# Fitting a helical minibinder to ribosomal protein uL10

The site on bacterial large ribosomal subunit protein uL10 mixes nonpolar side chains with charged groups, spread over helices, strands and loops. A binder must cover the nonpolar surface while leaving each charge with a partner or with access to water. Here a 65-residue minibinder presents two helices to that surface.

Target sequence: MNRAQKVEAVQQIGERFGRAAITIATDYRGLNVAEITELRRAIREADGEFLVAKNTLARLAVRDTDAAEIGPLLVGPTGLAFGFSDVVAVAKAVAGFAKEHEALEIKGAVFDGQALSPAQVTQLAAMPSRDELRAKLLALLTTPASMLVRVLAAPAQQMAQVLGARQRQLEEQG

Starting binder: DRRERRRRQLEETLIQLFVQLDALAAMKRRVRRSGDRDAQRIVRNLLRQNARQIIAVMAQLRALQ

Backbone model:
């Protein structure tokens, strides 16, 4: 791989790190081609992407991103599972595959800037999925209003902060 | 009892944090498309805070087992 190809590879890996909400580092040695294909499909179904990258390129790509904590995990052959939307769904896909295929080892993850151990990835995989969350919210609509207010109160305040910043920017442009 | 009541409270908090995560993840995609760097930084910081809180609640739930 020449210098120009390395620069492009680093940029593309970095784009995935920047977009991802979670990146799970795995050791995929011992998986055959059919198993790796099955793993890629499972991760894609969770709106993720599985990428095998050279550790030197991945270390360069992650340096200036929120996923820099993954650096110590980039030892030995590394497959990176990126989750772009539903963090729990991609964790379930990887942890579920590792449970059925001993050759796949979870090294750890970075979840929105926070380093996770393999045990924490497994714990995260046990959390409610997006569909389970939606079902729980629908069940809450049949419960006392006080419980619904508590569930919804915090996101509105956080969203107002983001919307205020956006409105201020538009006024400066306008 | 008290332990079970605390476990239920932590589980409710965790559900709320994942609801927040879903909303923040959607906002991250929106602000990334806009190119608004100030909004991107704010959403990134909120996501980091949300993740810290999730991990802390997960640790507290594990300590009750």
């Amino acid at each position: 791989m020449n210098r120009a190809q390395k620069v492009e590879a680093v940029q593309q890996i970095g784009e995935r790190f920047g977009r991802a909400a979670i990146t799970i580092a795995t050791d995929y040695r011992g998986l055959n081609v059919a198993e790796i294909t099955e793993l890629r499909r499972a991760i894609r179904e969770a709106d993720g992407e599985f990428l095998v990258a050279k550790n030197t390129l991945a270390r360069l790509a992650v340096r200036d991103t929120d996923a820099a904590e993954i650096g110590p995990l980039l030892v030995g052959p590394t497959g990176l599972a990126f989750g772009f939307s539903d963090v729990v769904a991609v964790a379930k896909a990887v942890a579920g595959f590792a449970k059925e295929h001993e050759a796949l080892e979870i090294k750890g993850a970075v979840f929105d800037g926070q380093a996770l151990s393999p045990a924490q990835v497994t714990q995260l995989a046990a959390m409610p999925s997006r569909d389970e969350l939606r079902a729980k919210l629908l069940a809450l609509l049949t419960t006392p209003a006080s419980m619904l207010v508590r569930v919804l109160a915090a996101p509105a305040q956080q969203m107002a902060q983001v919307l205020g910043a956006r409105q201020r920017q538009l006024e400066e442009q306008g | 009892d008290r332990r079970e009541r605390r476990r239920r409270q932590l589980e409710e908090t965790l559900i709320q944090l994942f609801v927040q995560l879903d909303a923040l993840a959607a906002m991250k995609r929106r602000v990334r498309r806009s190119g608004d760097r100030d909004a991107q930084r704010i959403v990134r910081n909120l996501l980091r805070q949300n993740a810290r809180q999730i991990i802390a609640v997960m640790a507290q739930l594990r300590a009750l087992q």

None of these binders has been made or assayed; all structures and binding effects are computed. Each trial is compared with the incumbent, the best design so far, and every substitution is in the binder.

## Gln65Asp

Gln65Asp is predicted to be harmless. Neither side chain at the binder's C-terminus holds a steady contact with the target, so the new charge probably faces water. The starting design remains the incumbent.

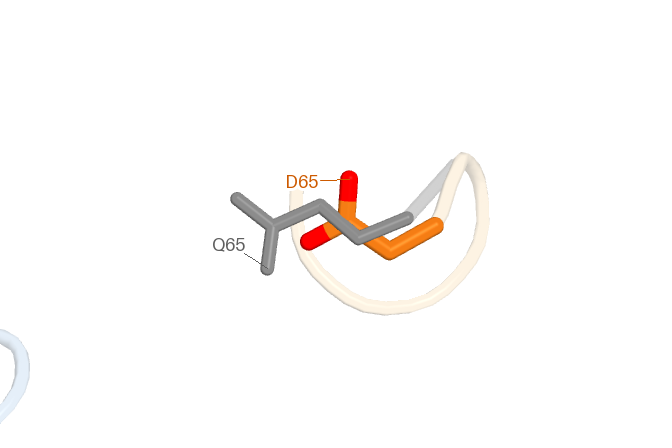
Gln65Asp with the old binder overlaid, the old side chain gray and the new orange; target residues, elsewhere blue, are too distant to be drawn. These views use one predicted model apiece and draw its polar contacts as dashes; the text follows the consensus of the predictions, so the two can differ.

## Phe18Leu

With Phe18Leu, predicted affinity increases. On the first helix, phenylalanine lies against the target's Val88, Leu124, Met127 and Leu133. Leucine keeps the last two and adds Pro128, while binder Asp22 settles against target Arg130. A smaller, still nonpolar side chain may let the helix seat better. Leu18 is carried forward.

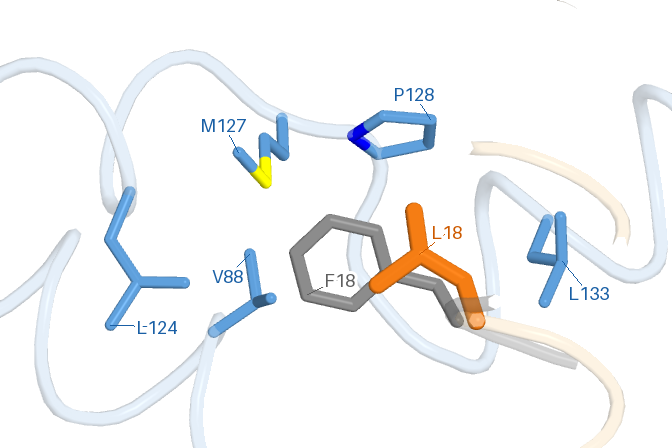
Phe18Leu beside target Val88, Leu124, Met127, Pro128 and Leu133.

## Lys28Arg/Leu47Arg

Lys28Arg/Leu47Arg is predicted to bind more tightly. Lys28 hydrogen-bonds to the backbone of target Arg19; arginine, with more donors, also reaches the backbone of Gly18. On the second helix, Leu47 rests against target Asp112 without answering its charge, whereas Arg47 forms a salt bridge. Either change could explain the gain, and both join the incumbent.

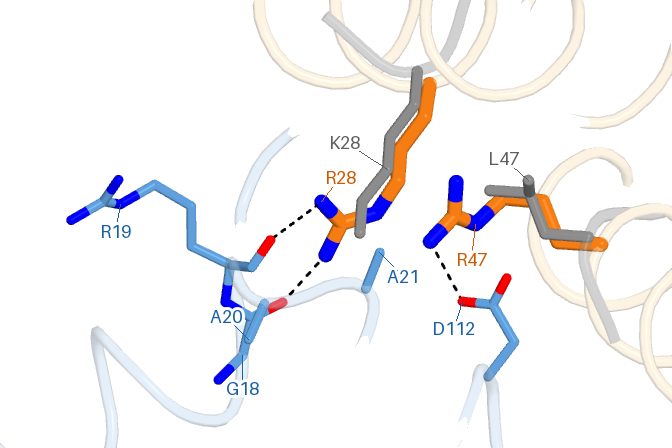
Lys28Arg/Leu47Arg with target Gly18, Arg19 and Asp112.

## Leu18Phe/Leu21Lys

Leu18Phe/Leu21Lys is expected to hurt badly. The restored phenylalanine touches only target Leu133. Lys21 retains leucine's contact with target Phe111, reaches Val87 and pairs with Asp112, but binder Arg28 loses its hold on target Arg19. Burying a charge beside nonpolar residues may cost more than the salt bridge repays, although Phe18 may share the blame.

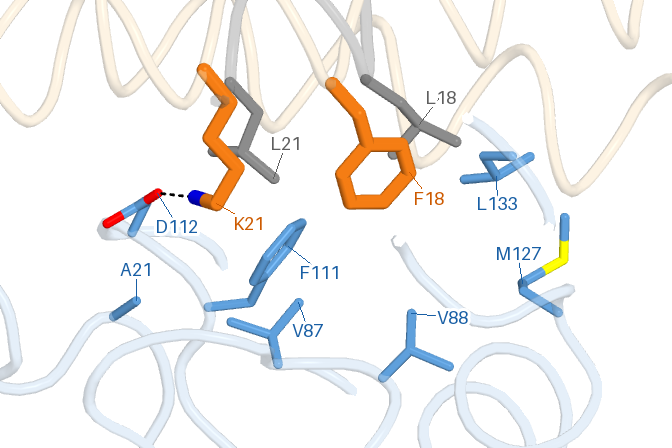
Leu18Phe/Leu21Lys among target Val87, Phe111, Asp112 and Leu133.

## Val19Glu/Arg48Ser

Computed binding goes down with Val19Glu/Arg48Ser. Val19 only grazes the target's Leu133, Val151 and Pro155, while Glu19 forms a salt bridge with its Arg134. Ser48 gives up arginine's salt bridge to target Asp66 for a hydrogen bond to Gln114. This trial alone cannot assign the loss to either substitution.

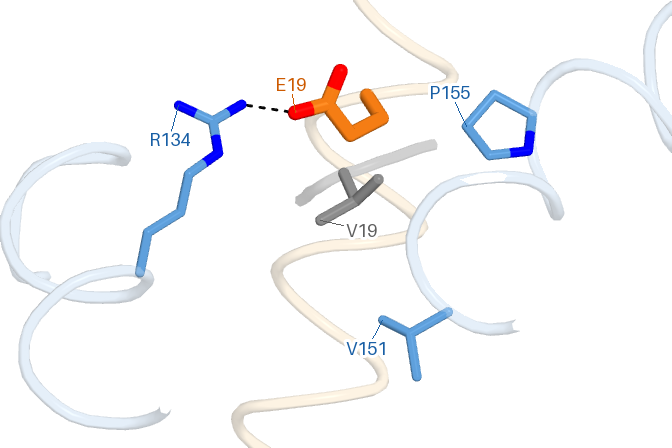
Val19Glu near target Arg134, Val151 and Pro155.

## Ala51Tyr

Ala51Tyr is predicted to be very harmful. Alanine on the second helix sits directly against target Phe111, and with tyrosine no reliable bound arrangement emerges. The likely reason is lack of room for the ring.

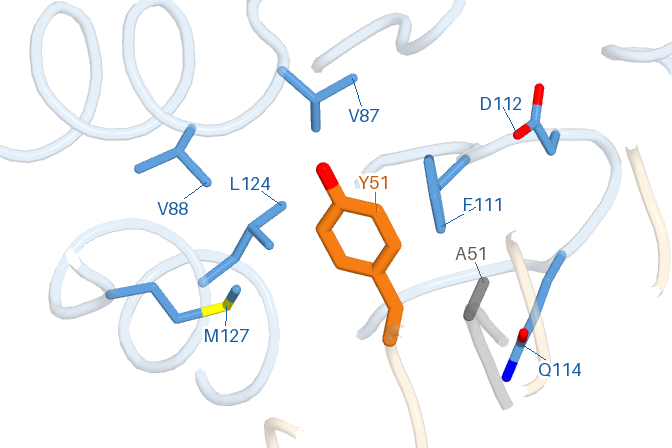
Ala51Tyr with target Val87, Val88, Phe111 and Leu124.

## Ile15Asp/Val19Glu

Predicted affinity decreases sharply with Ile15Asp/Val19Glu. Asp15 trades isoleucine's contact with target Leu133 for a salt bridge to Arg130, and Glu19 now lies against Leu133. The binder shifts, and its Asp22 loses target Arg130 and Arg134. A carboxylate pressed against leucine is plausibly costly, as is clustering acids on one helical face.

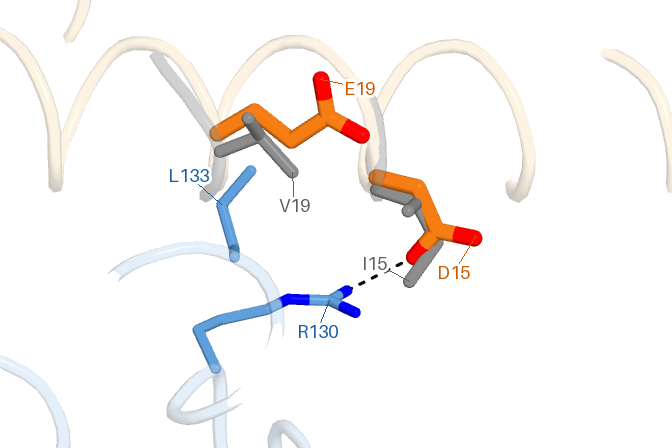
Ile15Asp/Val19Glu near target Arg130 and Leu133, with the old binder overlaid.

## Ile15Asp

Alone, Ile15Asp leaves predicted affinity about the same. The aspartate leaves target Leu133 and pairs with Lys136, perhaps offsetting the lost nonpolar contact. The preceding loss therefore points to Glu19, alone or combined with Asp15. The incumbent keeps Ile15.

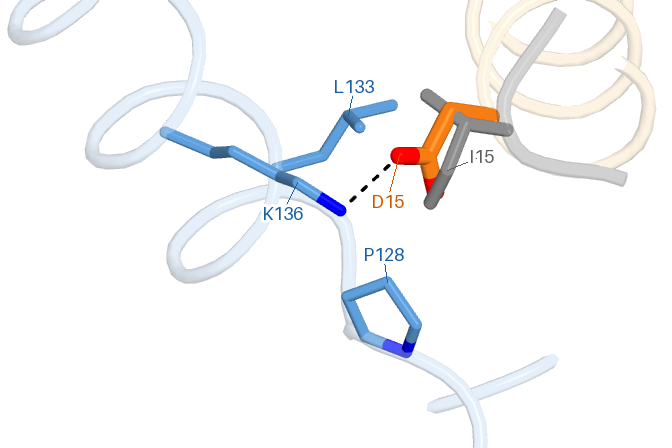
Ile15Asp with target Pro128, Leu133 and Lys136.

## Ala26Gly/Arg48Ser

Ala26Gly/Arg48Ser is predicted to be harmless, without improving on the incumbent. Position 26 has no lasting target contact either way, and Ser48 again exchanges target Asp66 for Gln114. That salt bridge thus seems dispensable, which further implicates Glu19 in the Val19Glu/Arg48Ser result.

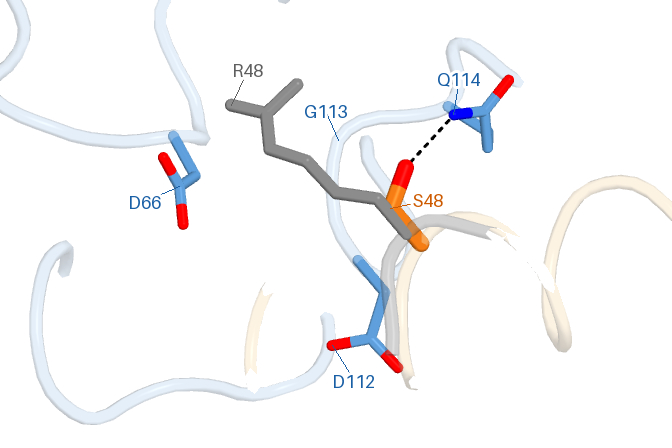
Arg48Ser near target Asp66 and Gln114.

## Met58Ala/Arg62Ala

Computed binding holds steady with Met58Ala/Arg62Ala. Ala58 still touches target Gln123 and Met127 but loses Gln120, and both positions lose their hydrogen bonds to Gln123. The binder shifts, bringing its Glu11 and Leu14 onto target Leu133, which may compensate. The incumbent stands.

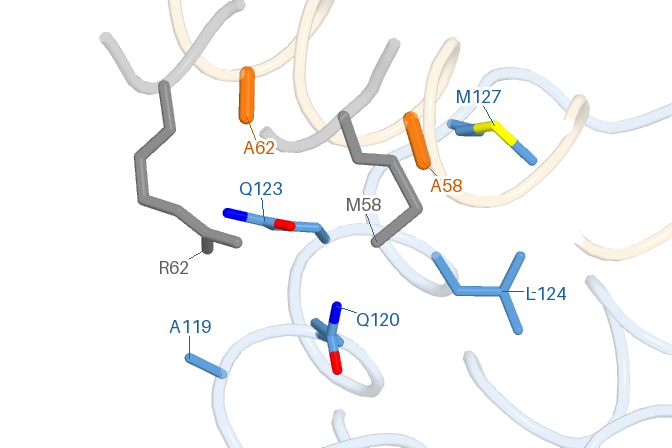
Met58Ala/Arg62Ala beside target Gln120, Gln123 and Met127.

## Ala59Glu

Ala59Glu is expected to make little difference and is not kept. Alanine just brushes target Gln123, while glutamate hydrogen-bonds to Gln120. An exposed hydrogen bond often gains little because water serves equally well.

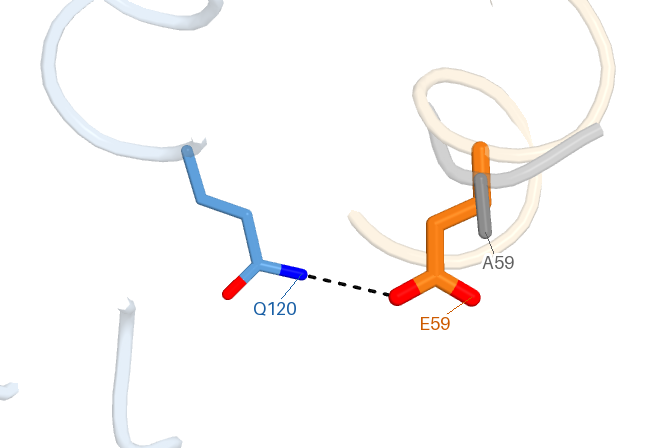
Ala59Glu beside target Gln120.

## Asp38Asn

Predicted affinity is essentially unchanged by Asp38Asn. Asp38, early in the second helix, forms a salt bridge with target Arg166; neutral asparagine makes no steady contact. The pair apparently contributes little, and the incumbent is retained.

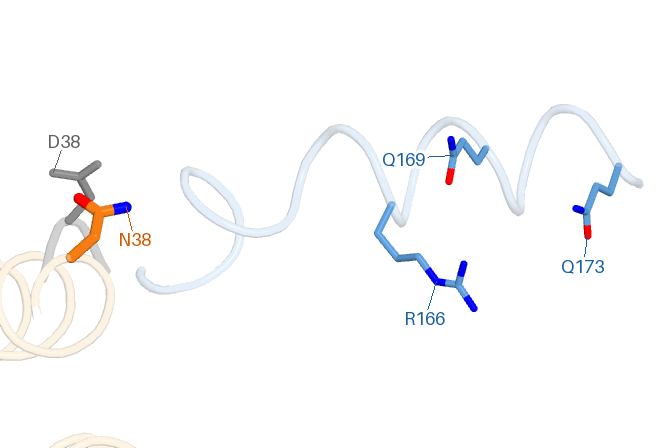
Asp38Asn near target Arg166 and Gln169.

## Leu46Gln

Leu46Gln is predicted to be neutral. Leucine has only a glancing contact with target Val162, and glutamine hydrogen-bonds to Gln158 instead. The position seems exposed enough for either chemistry, and Leu46 stays.

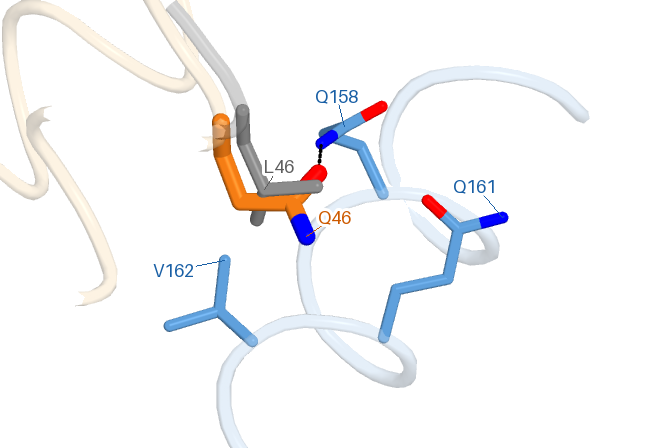
Leu46Gln with target Gln158 and Val162.

## Leu21Phe

Leu21Phe is predicted to bind much more weakly. The ring keeps leucine's contact with target Phe111 and adds Ala21 and Val87, but binder Leu18 loses target Pro128 and binder Asp22 lifts off Arg130. Since the side chain remains nonpolar, size or shape is the likely problem: it may displace the first helix.

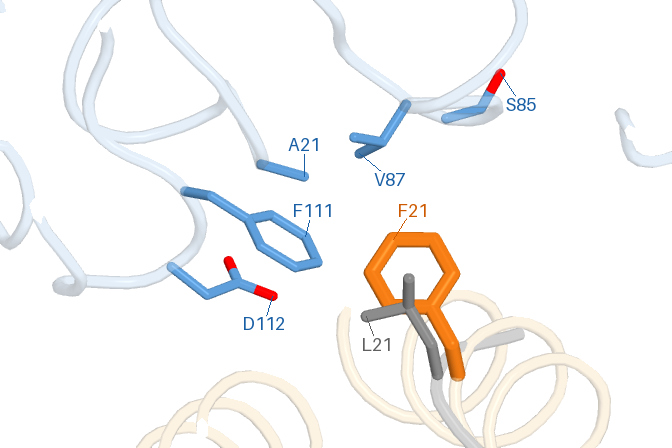
Leu21Phe among target Ala21, Val87 and Phe111.

## Leu21His/Met58Ala

Computed binding goes down steeply with Leu21His/Met58Ala. His21 abandons target Phe111 for a hydrogen bond to Asp112, Ala58 again loses target Gln120, and the binder shifts. Ala58 is tolerated alongside Ala62, so histidine is the likelier cause, perhaps fitting this nonpolar recess poorly in both shape and polarity.

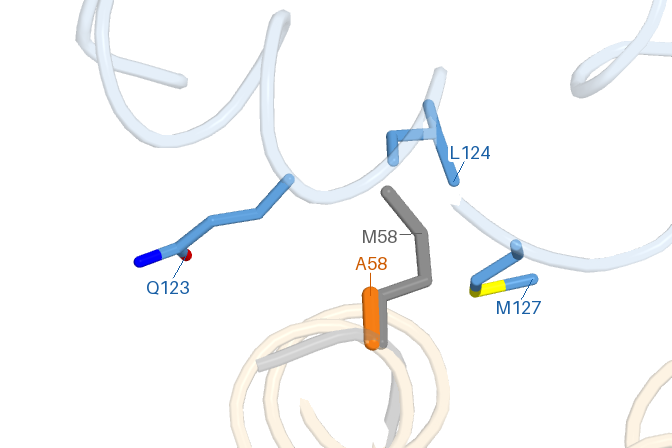
Met58Ala near target Gln123, Leu124 and Met127, with the old binder overlaid.

## Ile42Leu/Arg52Glu

Ile42Leu/Arg52Glu is expected to hurt. Isoleucine sits firmly on target Val162, which leucine hardly reaches. Glu52 keeps arginine's contact with target Gln114 and adds a hydrogen bond. Looser packing or the charge reversal could be responsible, and the trial does not separate them.

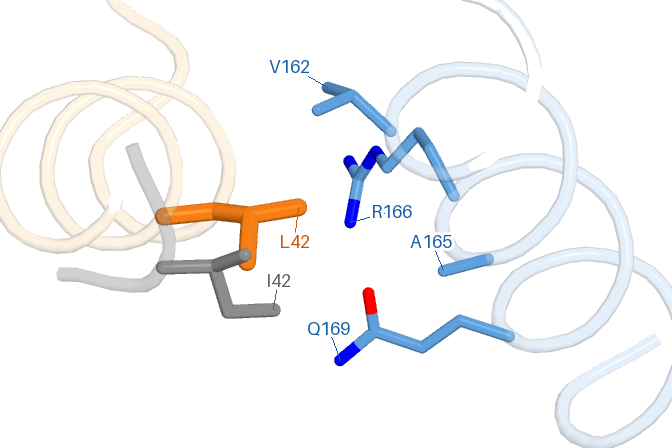
Ile42Leu near target Val162 and Arg166.

## Arg62Phe

Arg62Phe is predicted to bind about as tightly as the incumbent and does not replace it. Arginine's hydrogen bond to target Gln123 gives way to a ring resting on the same residue. Like the earlier alanine, this suggests an undemanding position.

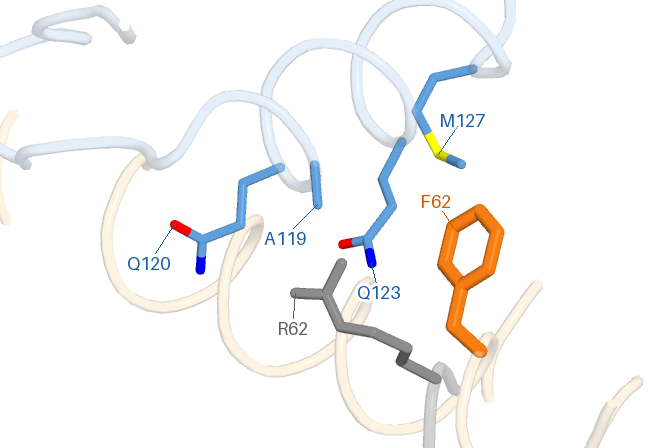
Arg62Phe beside target Gln120 and Gln123.

## What the target asks of a binder

The best design carries Phe18Leu/Lys28Arg/Leu47Arg. It is predicted to bind far more tightly than the starting binder, with a confidently modelled interface.

Final binder: DRRERRRRQLEETLIQLLVQLDALAAMRRRVRRSGDRDAQRIVRNLRRQNARQIIAVMAQLRALQ

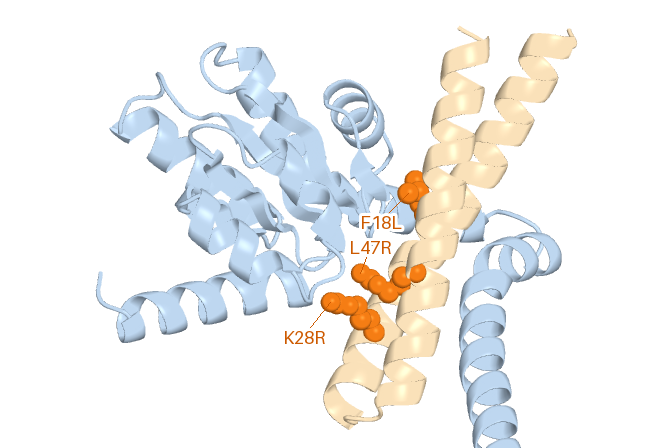
The final complex, with the target pale blue, the binder pale orange and the substituted side chains as orange spheres.

The predictions favor a closely fitted nonpolar core. Binder Leu21 and Ala51 meet target Phe111, supported by binder Ile54 and Ile55 on the strand running from that residue to Leu116, while binder Leu18 covers target Met127, Pro128 and Leu133. Leucine suits positions 18 and 21, and position 51 appears to need a small side chain. Aromatic rings fare worse at all three, and designs with lysine or histidine at 21 also lose heavily.

Around this core, the predictions favor arginines at binder positions 28 and 47, tested only together, facing the target's Gly18 and Arg19 backbone and its Asp112. They argue against glutamate at binder position 19 and against combining Leu42 with Glu52. Binder positions 15, 26, 38, 46, 48, 58, 59, 62 and 65 each tolerate change in at least one design. An added salt bridge or hydrogen bond does not by itself raise predicted affinity, so the fit of the core should come first.